Mutating a minibinder against a bacterial YCII-related domain-containing protein

The surface this binder covers is a mostly helical patch on a bacterial YCII-related domain-containing protein. Two stretches of the target chain, well apart in sequence, come together to form it. The binder is a minibinder of 82 residues. Every structure and every effect on binding described here is computed, and none has been measured.

Target sequence: MKYAAVIEYLQDAEVVNAHRPAHRAYLAGLLAEGKLAASGPFVDGFGALIVYEADSLEAAEALIQNDPFKAAGVFLRWTVREWKVVISSPTAMTVA

Starting binder sequence: MSPVERLKQYMKEAIDEIIRVIRRLDEDASERTRRRAAERLRRGAARIERLLRETEASEKIRYRAERFLQAIEEFRRALLSA

Predicted structure:
């Protein structure tokens, strides 16, 4: 099942950038385990959409809680909702 | 355990190591701790690299493992450049 997390970041680019390598390593690990469908920051630089592949809402929340950005205080507020993919374009979701 | 299953197990162990490294750095961000963390991550990455060379993993598994190895290297560099 997919869970969409819309996350607001701490508005401190220096702190966000300092912790980004650990955050990216964590997400790449989730991708390798099949627990990440998509991730990317919003273009304003102070939030992200992260789509997890998880067995429950509780499992998705645990993935947020284990993220280095949570421990660093970068994740200020978020919502997590189960997301049903009804229409998609794999080619439009290609990472360059 | 098949070679592909062993590759997945090593990636899982490396993820767990990343989580432990992050928690440890919250308590102690000293140069010694950063170097030890980087070495542990390097050893985990080296095991994955060896299995990738020895295993005929699918393109999907190979892509995911290679992106993970790249992310580990970037994190190691950040640890060592502090």

Each variant makes one mutation in the current lead, the best design so far, and is compared with it. A variant that ranks higher becomes the current lead, and its mutation is carried forward.

The first variant changes Y to A at position 10, in binder helix 1, and predicted binding is much stronger. The starting design cannot be placed reliably on the target, so there are no earlier contacts to compare, and A10 makes no consistent contact itself. The bulky tyrosine may obstruct a good fit, but the contacts do not establish this. The variant becomes the current lead.

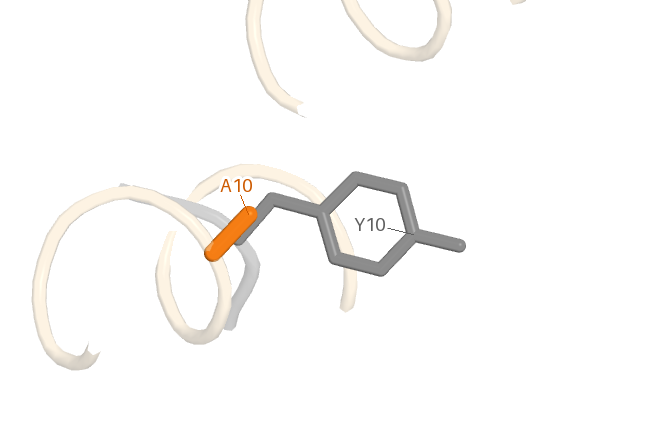
Y to A at position 10, with the old side chain gray and the new one orange; target residues, blue in close-ups, are too distant to appear here. Throughout, dashed lines are the polar contacts of just the one model drawn; a bond that most other predictions lack is treated as absent in the text.

Changing D to Q at position 26, also in helix 1, is expected to help. The aspartate only grazes target A71, whereas the glutamine rests against that residue and forms a hydrogen bond to its backbone. Glutamine is one carbon longer and carries a neutral amide that can donate hydrogen bonds, which probably suits this spot better than a short acid. Q26 is kept.

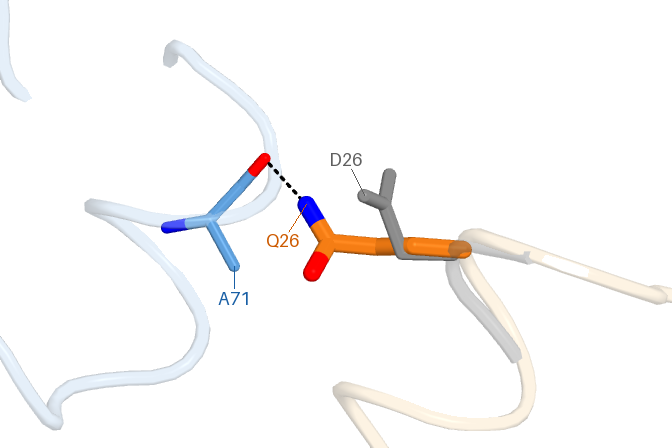
D to Q at position 26, shown with target A71.

With I to A at position 22, the design is predicted to bind better. Both side chains reach from helix 1 to target P68, so that contact survives the trimming. Binder Q26 gains contact with target A72 but gives up its hydrogen bond to A71, and binder K12 loses touch with target E33. The smaller residue may let the helix settle more comfortably against the rigid proline ring. The current lead now carries A10, A22 and Q26.

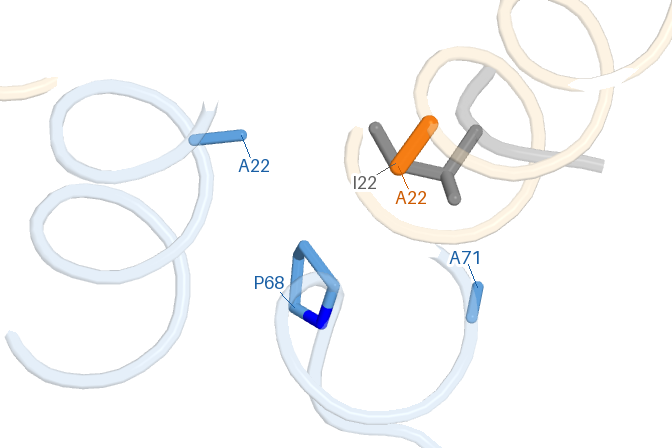
I to A at position 22, shown with the target's A22, P68 and A71.

Next comes I to E at position 15, and predicted binding is weaker. In the current lead, this helix 1 isoleucine lies against target Y26, G29 and E33. The variant docks differently, with the glutamate touching target P21 and R24 and forming a salt bridge to the latter. An acid next to target E33 would plausibly be repelled, and a new salt bridge elsewhere need not repay the loss of the original fit. The mutation is dropped.

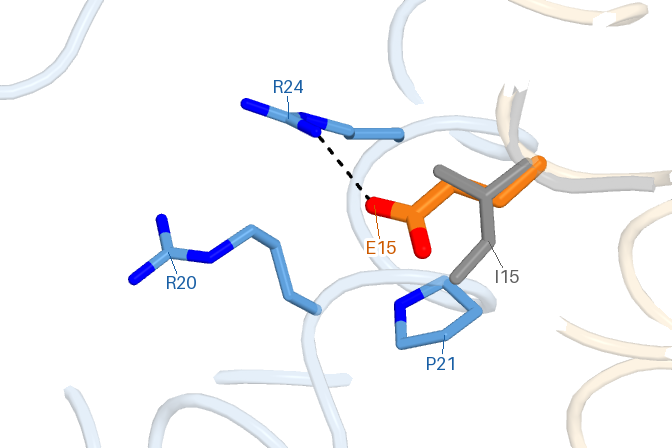
I to E at position 15, with the old binder laid onto the new pose near target R20, P21 and R24.

The mutation of I to M at position 18 is computed to be highly unfavorable. Like the isoleucine, the methionine sits against target A25 and Y26, although further along helix 1, binder M11 loses contact with target A32. Methionine is also hydrophobic, but longer and more flexible. So small a change in contacts does not explain so large a drop, and I18 stays.

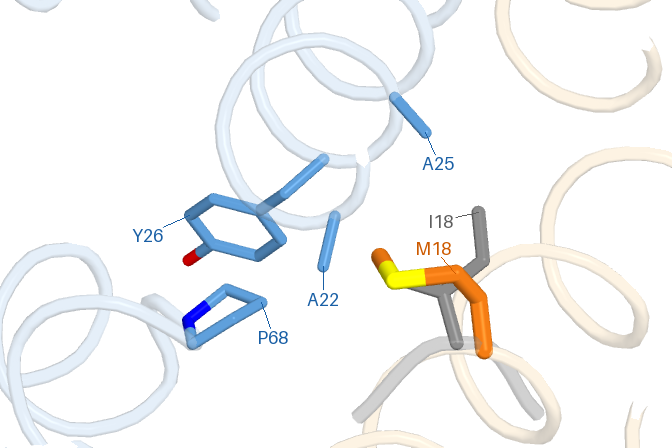
I to M at position 18, shown with target A22, A25, Y26 and P68.

At the same site, I to N at position 18 leaves predicted binding about the same. The asparagine only skims target A25 and Y26. Binder M11, I15 and I19 lose their packing with target A32, Y26 and N66, respectively, and binder D16 comes close to the similarly charged target E33. These changes look harmful, so the contacts do not account for the even result. The current lead is unchanged.

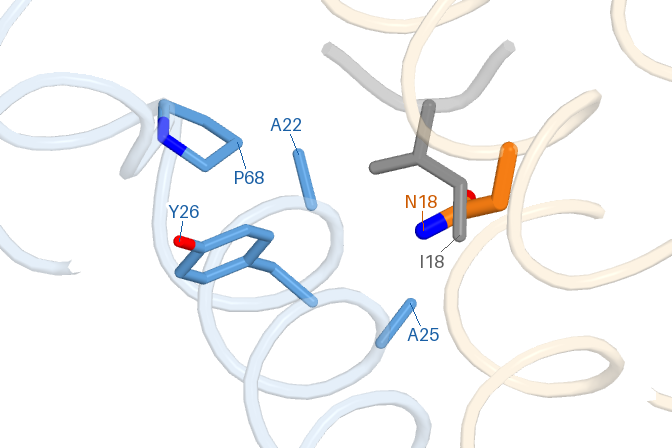
I to N at position 18, alongside target A22, A25, Y26 and P68.

Swapping R to K at position 23 makes little difference to predicted binding. The arginine, in helix 1, forms a hydrogen bond to target N66, while the lysine merely brushes target A71. Lysine preserves the positive charge but lacks arginine's broad hydrogen-bonding tip. The bond to N66 therefore seems to contribute little, and with nothing gained, R23 remains.

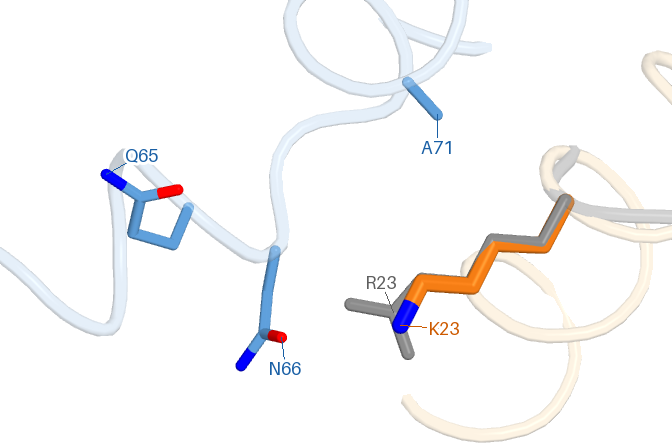
R to K at position 23, shown with target Q65, N66 and A71.

A variant with I to T at position 18 is predicted to bind much worse. The shorter threonine holds on to target A25 but no longer reaches Y26. Binder M11, I15 and I19 lose the same contacts as they do with asparagine here. Since asparagine is tolerated, neither those losses nor polarity alone can explain the result. The current lead keeps its isoleucine.

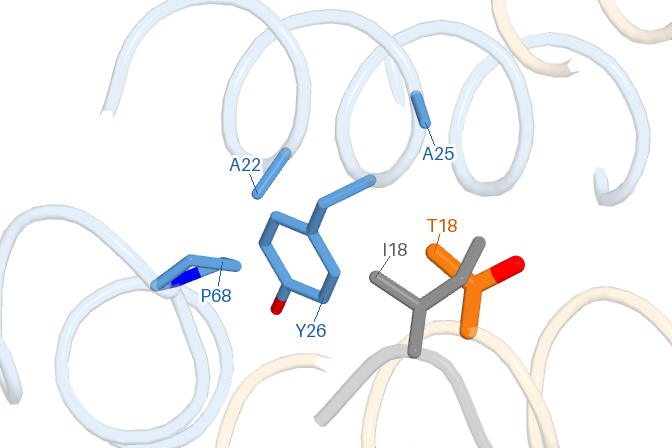
I to T at position 18, with target A22, A25, Y26 and P68 drawn.

Changing I to W at position 18 is expected to hurt greatly. Where isoleucine fits against target A25 and Y26, tryptophan leaves the binder without a dependable placement. Its double ring may be too large for the space, although size alone cannot account for the whole series at this position. The variant is set aside.

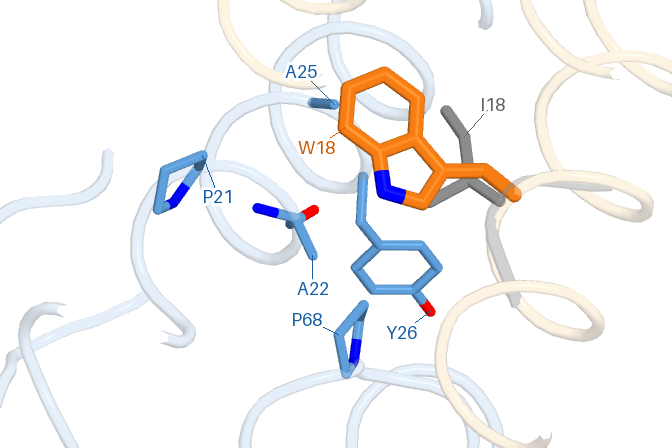
I to W at position 18, with the variant laid onto the earlier design's pose beside target P21, A22, A25, Y26 and P68.

One residue along, I to R at position 19 makes predicted binding far weaker. The isoleucine touches target Y26 and N66, bridging the two stretches of the patch. With arginine, no reliable complex emerges. A likely reading is that a long, charged side chain is hard to accommodate where a compact hydrophobic one meets the target tyrosine. I19 is retained.

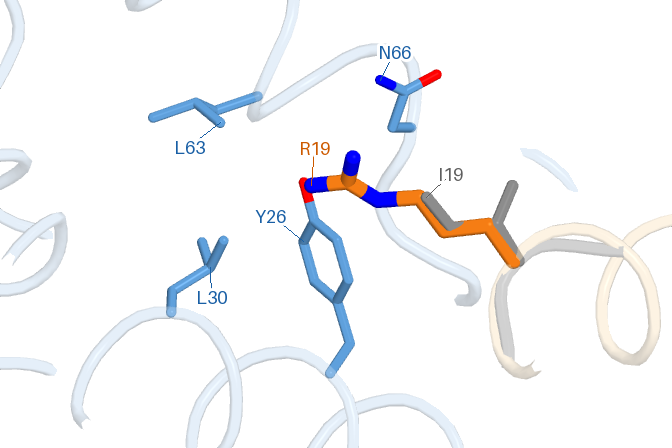
I to R at position 19, with the variant overlaid on the earlier design's pose near target Y26, L30, L63 and N66.

In binder helix 3, R to A at position 64 is predicted to weaken binding sharply. The arginine lies against target L31 and A32, a reminder that a charged residue can also supply packing through its long stem. The alanine variant adopts a different pose, in which position 64 meets target A18. This suggests that R64 helps hold the binder in register, and it stays.

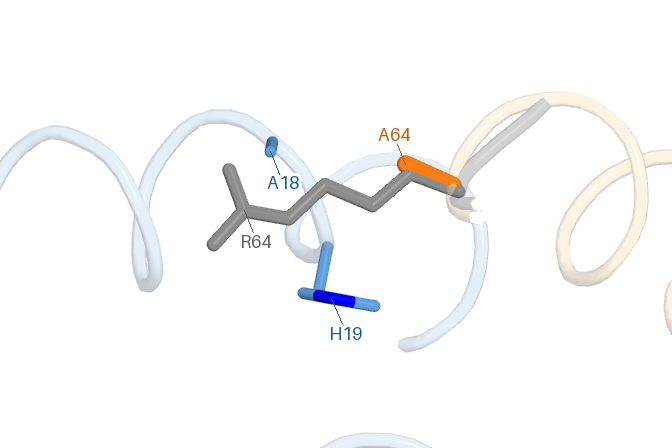
R to A at position 64, with the old binder laid onto the new pose near target A18 and H19.

Back in helix 1, Q to Y at position 26 is computed to be strongly unfavorable. The glutamine nestles against target A71 and A72, but the tyrosine variant cannot be positioned with any certainty. Taken with the earlier aspartate, this suggests that the site suits a slim, flexible, neutral side chain better than a short acid or a rigid ring. The current lead keeps Q26.

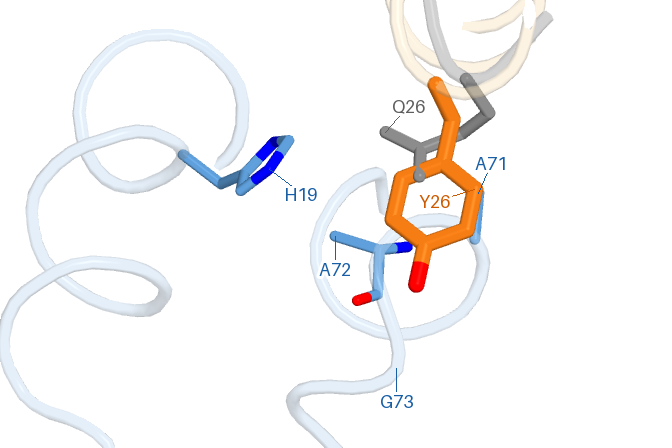
Q to Y at position 26, with the variant laid onto the earlier design's pose beside target H19, A71, A72 and G73.

The variant carrying A to L at position 78 is predicted to bind worse. Either residue reaches from helix 3 to target P21, so the larger side chain finds no new partner. Meanwhile, binder K12 regains contact with target E33, and binder Q26 loses target A72. The added bulk may tilt the binder away from its preferred seating. The mutation is not kept.

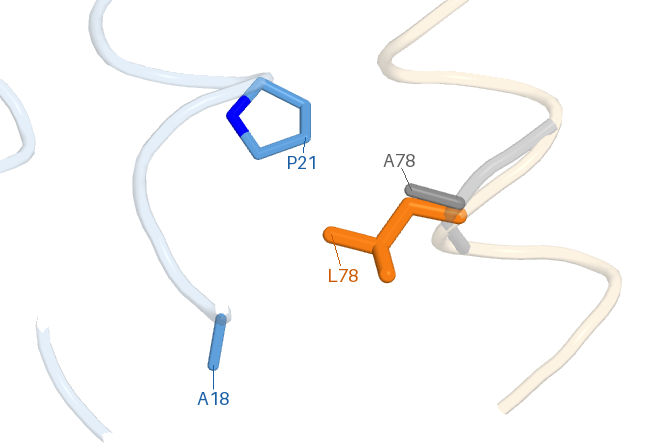
A to L at position 78, shown with target A18 and P21.

After a change of E to G at position 74, predicted binding is much weaker. The glutamate has only glancing contact with target P21, yet the glycine variant has no reliable docking position. Direct contacts do little to explain this. Glycine makes a backbone more flexible and tends to destabilize helices, so the cost may lie in the structure of helix 3 itself. E74 stays.

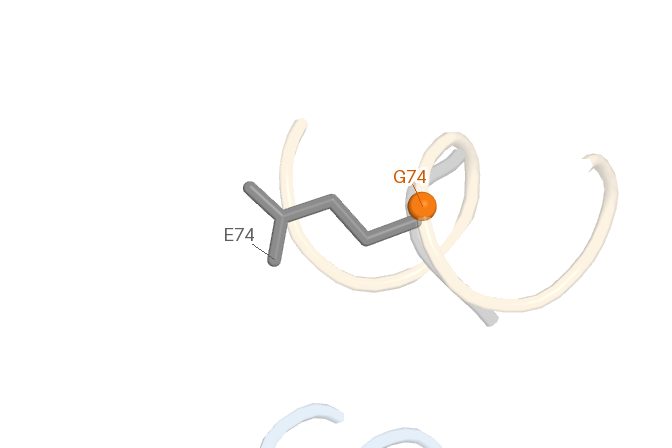
E to G at position 74, with the variant laid onto the earlier design's pose and no target residue near enough to draw.

Mutating F to I at position 75 is expected to hurt considerably. The phenylalanine, in helix 3, spreads across target P21, A22 and A25, while isoleucine reaches only A22 and A25. Binder A78 also loses target P21, and binder I18 loses target Y26. Both residues tried here are hydrophobic, so shape is the probable difference: a broad ring can cover small target side chains that a shorter, branched residue cannot span. F75 is retained.

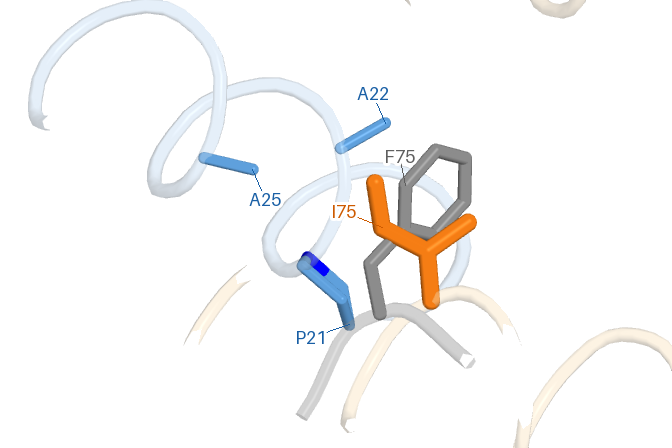
F to I at position 75, shown with target P21, A22 and A25.

The mutation of I to N at position 15 is predicted to strengthen binding. The isoleucine offers only packing against target Y26, G29 and E33. Asparagine still lies against Y26 and G29, and it forms hydrogen bonds to the Y26 backbone and to E33. Binder K12 also regains contact with target E33. A neutral amide can donate hydrogen bonds to an acid that would repel glutamate, which may explain why the two polar replacements fare so differently. This variant becomes the current lead.

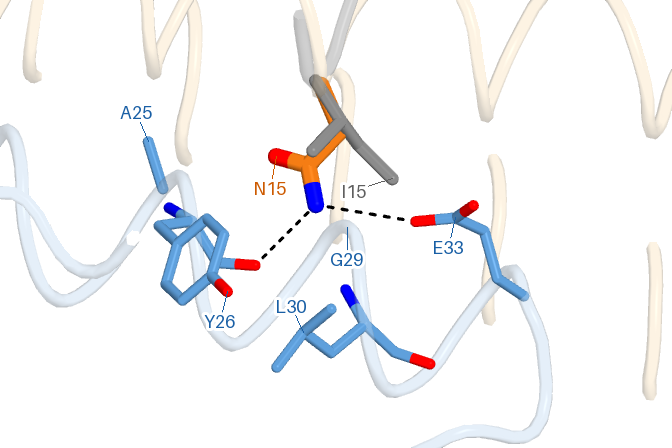
I to N at position 15, shown with target A25, Y26, G29, L30 and E33.

The best design overall combines Y to A at position 10, I to N at position 15, I to A at position 22 and D to Q at position 26. It is predicted to bind far better than the start, and its interface is modelled with confidence.

Final binder sequence: MSPVERLKQAMKEANDEIIRVARRLQEDASERTRRRAAERLRRGAARIERLLRETEASEKIRYRAERFLQAIEEFRRALLSA

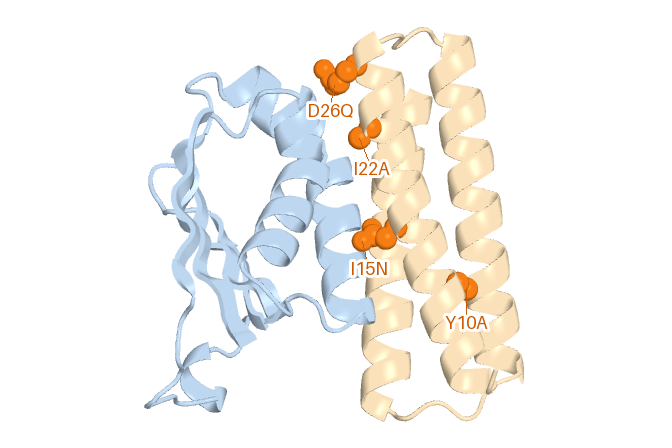
The whole final complex, with the target pale blue, the binder pale orange and the side chains that differ from the start as orange spheres.

Against this target, the predictions favor close packing by two binder helices, supported by well-placed neutral amides. On helix 1, they favor asparagine at position 15 to hydrogen-bond with target Y26 and E33, and isoleucines at 18 and 19 beside target Y26, although asparagine is tolerated at 18. Position 22 does better with a small residue against target P68, and position 26 with glutamine against target A71 and A72. Position 23 accepts arginine or lysine. Binder M11 and K12 touch target A32 and E33, respectively, but their importance is untested.

On helix 3, the predictions favor a long arginine at position 64, which in the final model also hydrogen-bonds to the backbone of target L31. They favor an aromatic ring at 75 over target P21, A22 and A25, and a small residue at 78. Binder F68 and A71, also untested, complete this face against target A25, A28, G29 and A32.

The changes to avoid, by these predictions, are added bulk at binder positions 10, 22, 26 and 78, an acid at 15 or 26, and arginine at 19. Methionine, threonine and tryptophan are all disfavored at 18, as are alanine at 64, glycine at 74 and isoleucine in place of the ring at 75.